Shaping a nanobody against a YdhG-like domain-containing protein

The surface that this nanobody covered on its target, a YdhG-like domain-containing protein, was mostly helical and rich in alanine, with charged side chains around its edge. All structures and binding effects described here were computed, and none was measured.

Target sequence: MRSAPSSPRTSEGEIIKDIDEYVTRHLTEPQSSIVGAVRALMAAHAPGAHEVISRGSPAWEGKKMIAIISRSKTHITLAFARGAEFKDPHGLLDGVGKTTRHVKLKTVSDVEDARLVDYVRQAVALDAQ

Starting nanobody: QVQLQESGGGLVQAGGSLRLSCAASGSISGIYVMGWYRQAPGKEREFVATIFRSGRTNYADSVKGRFTISRDNAKNTVYLQMNSLKPEDTAVYYCAVFVGYRGSPGLLKDYWGQGTQVTVSS

Computed backbone of the complex, before any changes:
Amino acid sequence: MRSAPSSPRTSEGEIIKDIDEYVTRHLTEPQSSIVGAVRALMAAHAPGAHEVISRGSPAWEGKKMIAIISRSKTHITLAFARGAEFKDPHGLLDGVGKTTRHVKLKTVSDVEDARLVDYVRQAVALDAQ
Amino acid sequence: QVQLQESGGGLVQAGGSLRLSCAASGSISGIYVMGWYRQAPGKEREFVATIFRSGRTNYADSVKGRFTISRDNAKNTVYLQMNSLKPEDTAVYYCAVFVGYRGSPGLLKDYWGQGTQVTVSS
Repeated sequence: MRSAPSSPRTSEGEIIKDIDEYVTRHLTEPQSSIVGAVRALMAAHAPGAHEVISRGSPAWEGKKMIAIISRSKTHITLAFARGAEFKDPHGLLDGVGKTTRHVKLKTVSDVEDARLVDYVRQAVALDAQ
Repeated sequence: QVQLQESGGGLVQAGGSLRLSCAASGSISGIYVMGWYRQAPGKEREFVATIFRSGRTNYADSVKGRFTISRDNAKNTVYLQMNSLKPEDTAVYYCAVFVGYRGSPGLLKDYWGQGTQVTVSS
């Protein structure tokens, strides 16, 4: 038994275990609704991928990581692990990393953009190779 | 919990039409995406069409221009109008709904119907 509490040692035992918990603990609106919409998008168009928490962030994994979320006060960033390989005639993808590209989602309607559905489908196709 | 009931399948000759319906009941306030998927014998289930709550639609390339997805929000029902049917469209068609955010640990992210057979004869 510890002689005195020096820090919340049980905070490590409360590791975020799933996306529901992540949303409840870390997000408010509109972020919560945006993440909910992304979960539905991924379930509908990436049914072979499963939800995980990767280093504390919501992510989708097929054979390998397909996509991961990060948050800010005003938006949700959805990053595609192999986004640099996407055909992007729409010009929505952002980022300068070697393999990763992302989109910033400020509203639920940003998740319904046809370009985003296309990116999810490309991510799935690449993961299946 | 969300329960789904498909109807409208059947046997039709190539070039014909069918209209599939899927009624959702239960805890439906979080349904963000509704969709149709199909599975032919010995094949993996494949995406056919989805519709967002906003009404925006998405289609598999193999059905674009022939199939139309729509939803009736008052009835919580999604439809698939299938025109110019081909033998390749023969499959069990499944309705699915995808719940976005509910804040409840007991809610599933996706719900599936039992399927309805569509058979297109040549």

Three binder loops, CDR1 to CDR3, shared the starting interface with the framework. Binder Y32 and V33 in CDR1 and F98 in CDR3 together covered target A37, A40, A43 and A44, while framework Y37 hydrogen-bonded to the backbone of A44. CDR2 met target H45, E112 and V117, and framework F47 lay against target H45 and R121. Each mutant was built on the best design so far, the working design, and compared with it.

The first mutant combined F98V and K109W in CDR3. In simulations of the complex, it was predicted to bind far less favorably than the starting design. F98 had covered target A40, A43 and A44, and K109 had touched target E51. The mutant could not be placed reliably, and neither mutation could be blamed alone.

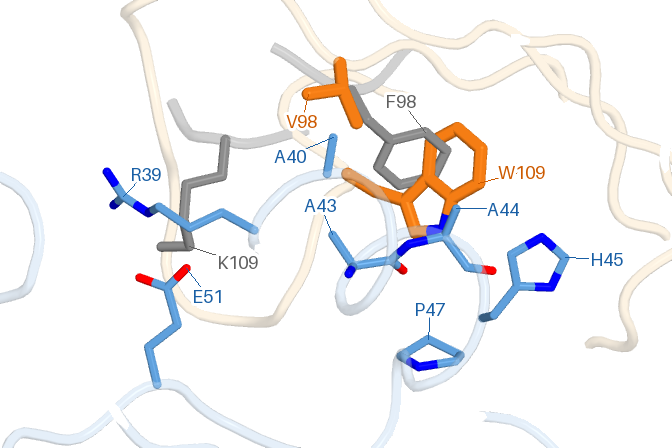
F98V and K109W are overlaid on the earlier pose, with old side chains gray, new ones orange, and target R39, A40, A43, A44, H45, P47 and E51 blue. These views use one predicted model apiece and draw its polar contacts as dashes; the description keeps to bonds found in a majority of the models.

With Y32F in CDR1 and N58E in CDR2, predicted binding worsened sharply. Y32 had rested on target A37 and A40, and N58 on target V117. No dependable pose emerged. Losing a hydroxyl or putting a charge beside a hydrophobic valine might have been responsible.

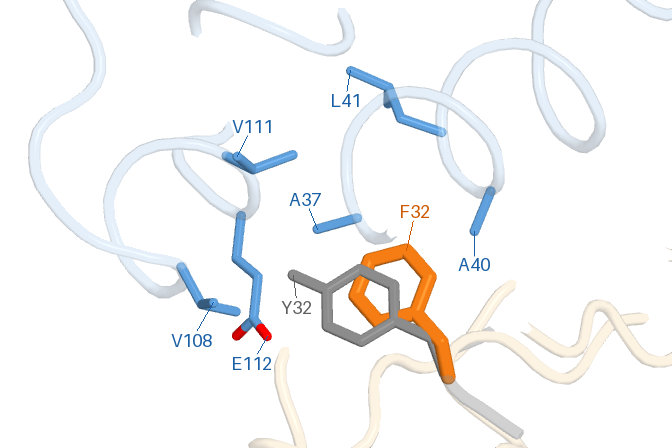
Y32F is overlaid on the earlier pose near target A37, A40 and L41.

According to the prediction, L107R in CDR3 made the binder better at holding the target. Neither the hydrophobic leucine nor the positively charged arginine kept a consistent target contact, so the contacts did not explain the gain. L107R entered the working design.

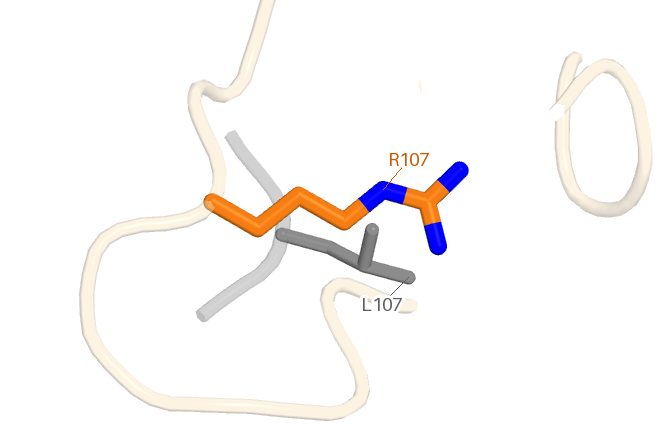
L107R is shown with no target residue near enough to draw.

The model suggested that F98L in CDR3 greatly diminished binding. The ring had spanned target A40, A43 and A44, and with leucine the binder found no reliable pose. Hydrophobicity alone was apparently insufficient, perhaps because a broad, flat ring covers alanine methyl groups better than a branched chain does.

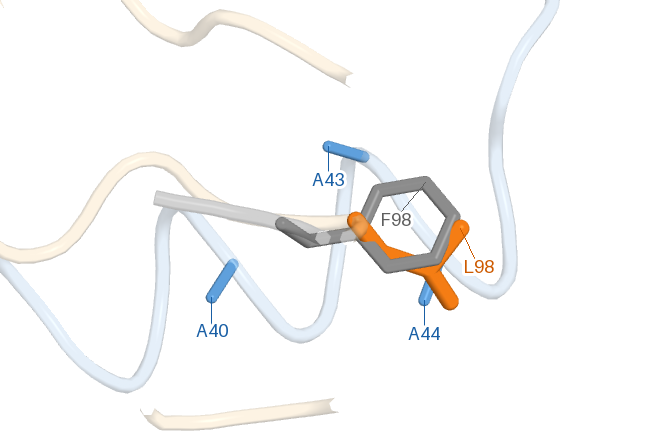
F98L is overlaid on the earlier pose beside target A40, A43 and A44.

Under G106Y in CDR3, interaction with the target was predicted to be favored. Glycine had made no lasting contact. Tyrosine lay against target D20, V23 and S32, hydrogen-bonded to T24 and formed a backbone hydrogen bond with R39. Binder R107 also gained a salt bridge to target D20, and binder Y37 settled against target A44. The ring probably anchored the loop on previously unused surface, and G106Y was kept.

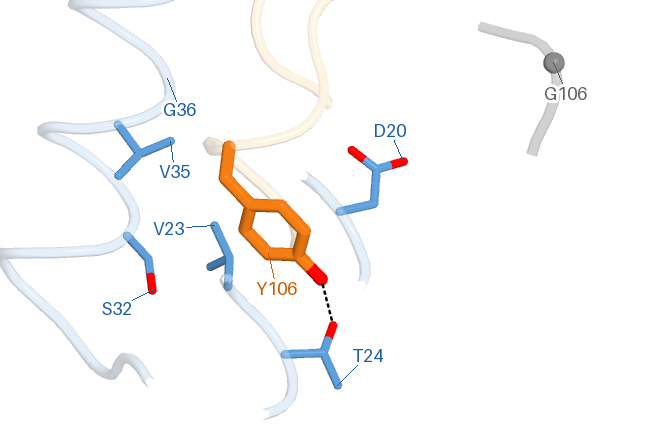
G106Y is shown near target D20, V23, T24 and S32, with the old binder overlaid on the new pose.

Model output for K109Y in CDR3 indicated impaired binding. By this stage the lysine had no persistent target contact, and tyrosine made none either, leaving the loss unexplained at the interface. K109 stayed.

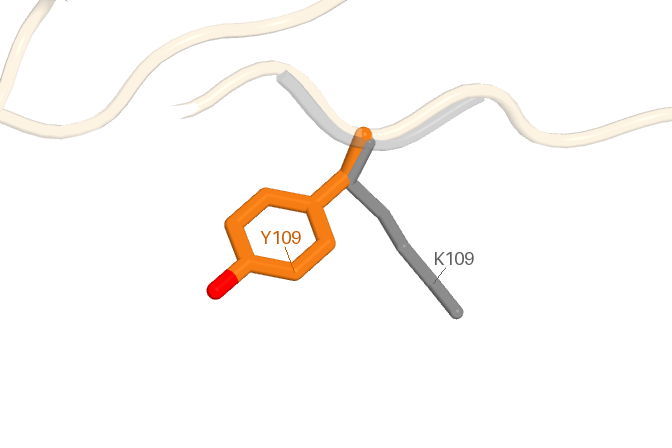
K109Y is shown with no target residue within drawing range.

In simulations, the CDR2 mutant R53G was computed to bind about as favorably as the working design. Arginine had only grazed target V108 and E112, and glycine still brushed E112. The long side chain seemed to contribute little, but its removal was not adopted.

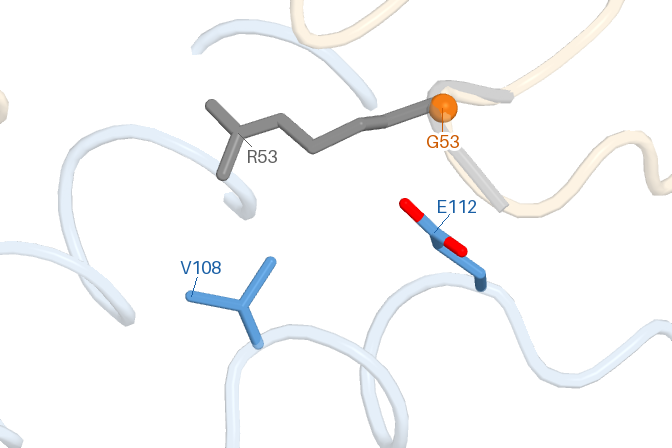
R53G is shown beside target V108 and E112.

Computed binding with R107M in CDR3 worsened greatly. Methionine still touched target D20 and made a backbone hydrogen bond with it, but a neutral side chain could not preserve the salt bridge. Binder Y101 gained contact with target S33, while binder P105 lost it. Binder Y37 also lost its packing against target A44, and binder S54 its backbone hydrogen bond with target E112. The charge pair probably helped seat the wider interface, and R107 was retained.

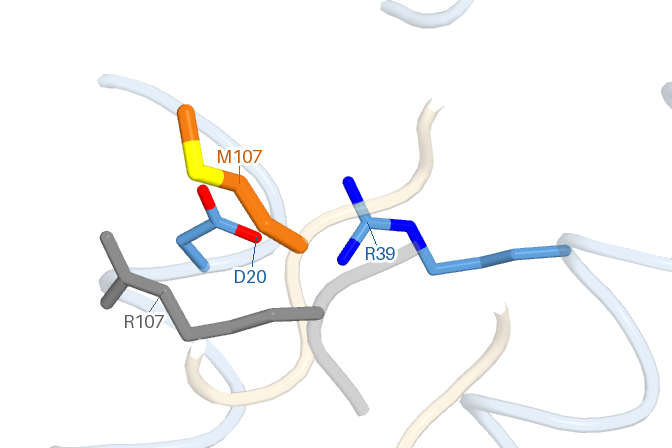
R107M is shown beside target D20 and R39.

The next mutant paired V33I in CDR1 with Y101V in CDR3. According to the prediction, it held the target better. Isoleucine touched target A40 and A44 as valine had, and neither residue at binder position 101 made a stable contact. The extra carbon at position 33 may have tightened the fit, but the two effects were not separated. Both mutations were carried forward.

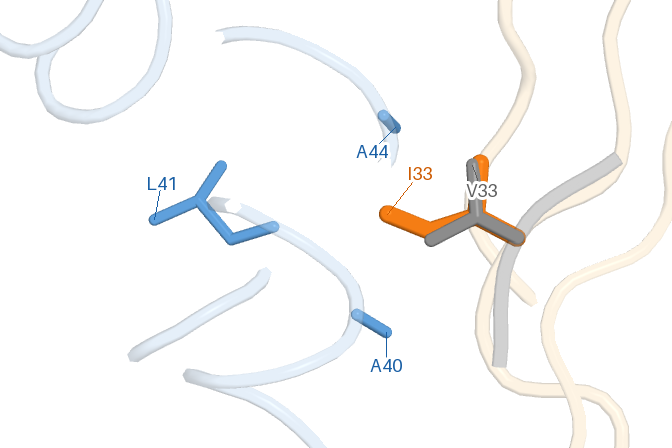
V33I is shown with target A40, L41 and A44.

Judging from the model, T50Y in CDR2 likely diminished binding by a wide margin. Like threonine, tyrosine touched and hydrogen-bonded to target H45. Binder Y59 gained a backbone hydrogen bond with target R121, but binder F47 and Y106 lost their packing against target R121 and T24, respectively, and binder S54 lost its backbone hydrogen bond with target E112. The ring was probably too bulky to fit without disturbing other contacts, and T50 stayed.

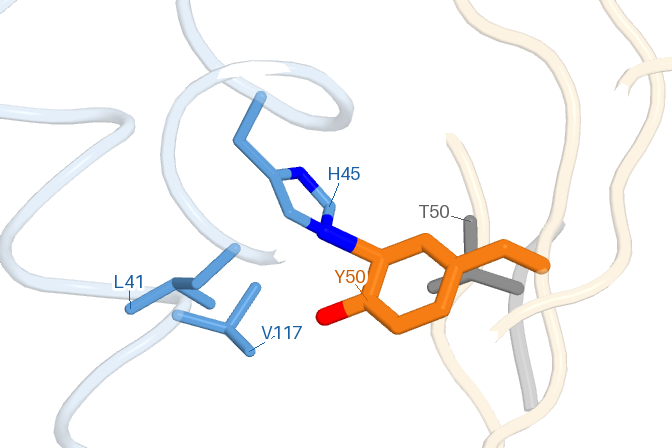
T50Y is shown with target L41, H45 and V117.

Under R53S in CDR2 and Y106F in CDR3, the interaction was expected to be essentially unaffected. Serine hydrogen-bonded to target E112, which arginine had only skimmed. Phenylalanine lost contact with target T24 but kept D20, V23, S32 and the backbone hydrogen bond with R39. This suggested that the ring mattered more than its hydroxyl, although one mutation could have offset the other. Neither was kept.

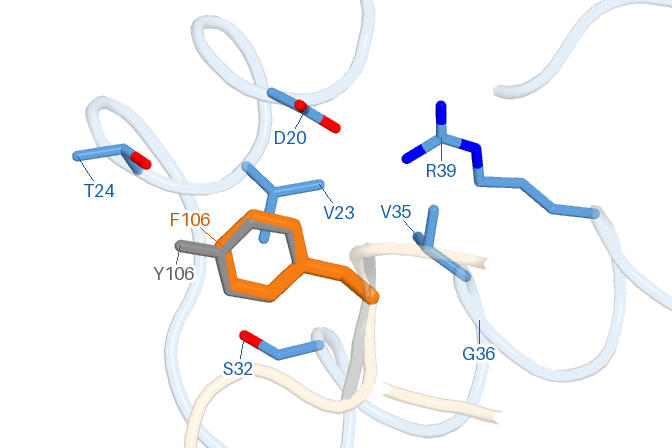
Y106F is shown with target D20, V23, T24, S32 and R39.

For F98V alone, model output indicated severely impaired binding. Valine reached target A40 but no longer A43 or A44, and binder Y37 lost its packing against A44 too. As with leucine, a smaller aliphatic side chain seemed unable to replace this CDR3 ring, so F98 remained.

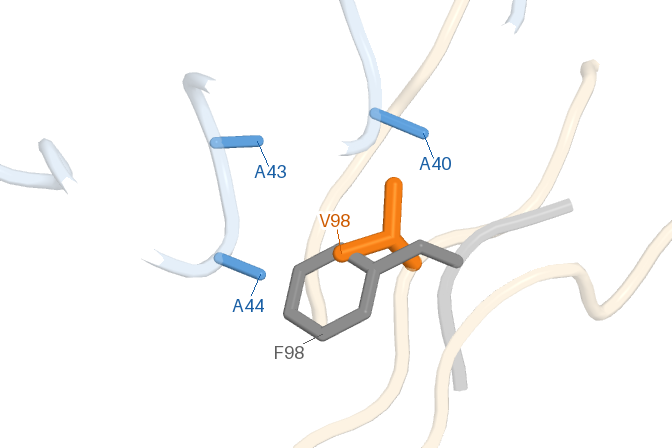
F98V is shown against target A40, A43 and A44.

In simulations, the CDR3 mutant P105L was predicted to bind less favorably than the working design. Proline had rested on target S33, whereas leucine lay against G36 and A37. Binder R107 lost both its packing and its salt bridge with target D20. Proline restricts the backbone and may have held the loop in a shape that supported this pairing. It was retained.

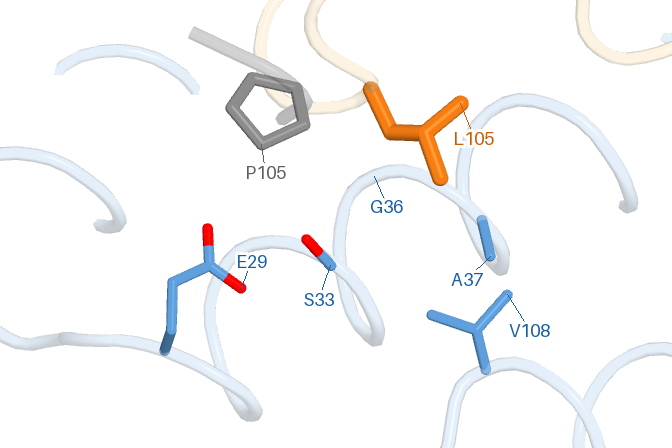
P105L is shown near target S33, G36 and A37.

With I33A in CDR1 and F98H in CDR3, modelled binding worsened substantially. Alanine gave up the isoleucine's contacts with target A40 and A44. Histidine still reached target A40, A43 and A44, but the binder shifted its pose. Either the shortened side chain or a more polar ring over the methyl groups could have contributed, and the pair was discarded.

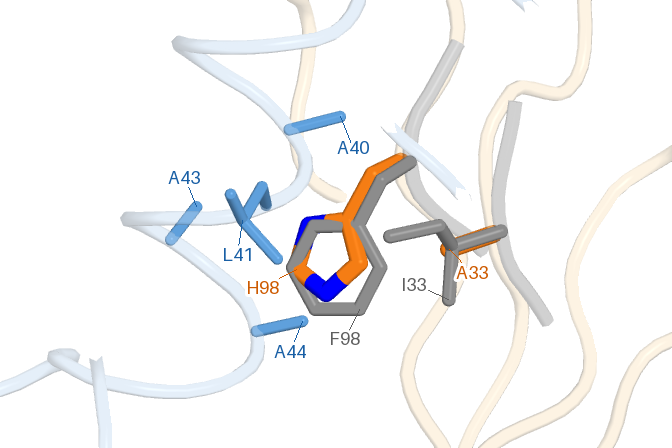
I33A and F98H are shown with target A40, L41, A43 and A44.

According to the prediction, R56L in CDR2 left the binder about equally able to hold the target. Arginine's hydrogen bond to the backbone of target E112 gave way to leucine's contact with target A114. Target R121 gained a backbone hydrogen bond with binder Y59 and a salt bridge with binder D61, but also came near the like charge of binder K64. These changes may have cancelled out, and R56L was not adopted.

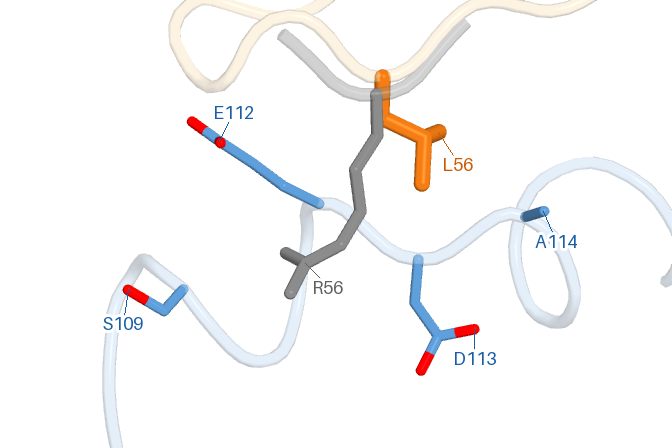
R56L is shown beside target S109, E112, D113 and A114.

The model suggested that T50N in CDR2 together with Y106L in CDR3 greatly diminished binding. T50 had touched and hydrogen-bonded to target H45, and Y106 had covered target D20, V23, T24 and S32. The mutant had no trustworthy pose and was dropped. Altered hydrogen-bond geometry and loss of the ring were both plausible causes, but neither was isolated.

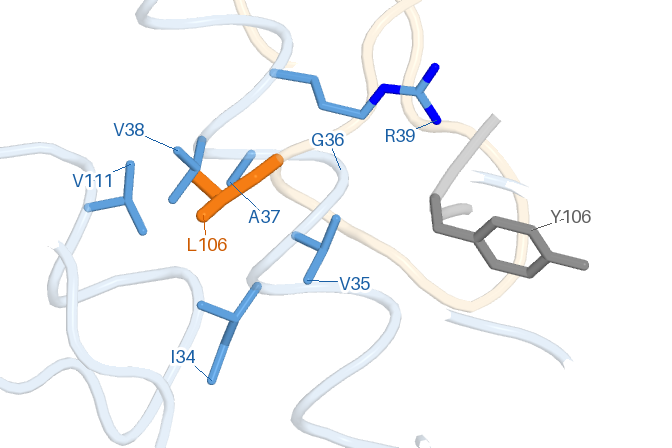
Y106L is overlaid on the earlier pose near target V35, G36 and R39.

The best design overall carried V33I, Y101V, G106Y and L107R. It was predicted to bind far better than the starting nanobody, and its interface was modelled with confidence.

Final nanobody: QVQLQESGGGLVQAGGSLRLSCAASGSISGIYIMGWYRQAPGKEREFVATIFRSGRTNYADSVKGRFTISRDNAKNTVYLQMNSLKPEDTAVYYCAVFVGVRGSPYRLKDYWGQGTQVTVSS

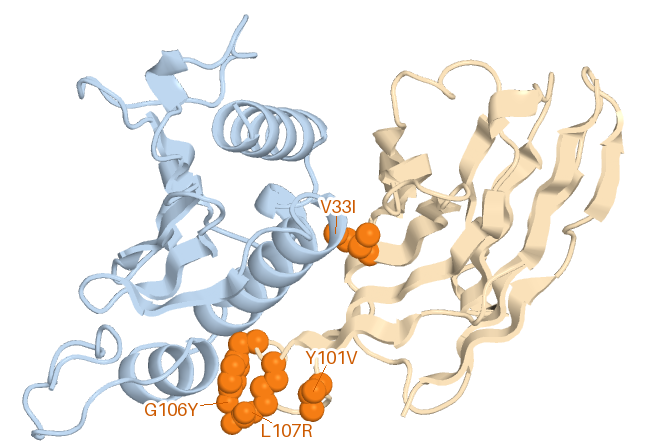
The final complex is shown with the target pale blue, the binder pale orange and the side chains that differ from the start as orange spheres.

The predictions favored a binder that covered the target's alanine-rich helix with phenylalanine at position 98, alongside Y32 and a branched hydrophobic residue at 33. They also favored a CDR3 that reached the patch around target D20, with an aromatic ring at 106, arginine at 107 for the salt bridge, and proline at 105. Against target H45 they preferred the small, hydrogen-bonding threonine at 50. Binder Y37, F47, F52, S54, N58 and L108 completed the interface, though none was varied alone, while positions 53 and 56 tolerated the replacements tried.

The changes to avoid, by these predictions, were smaller aliphatic residues at binder position 98, a bulky ring at 50, loss of the charge at 107 and leucine in place of proline at 105. Lysine was also preferred over tyrosine at 109, for reasons the contacts did not reveal.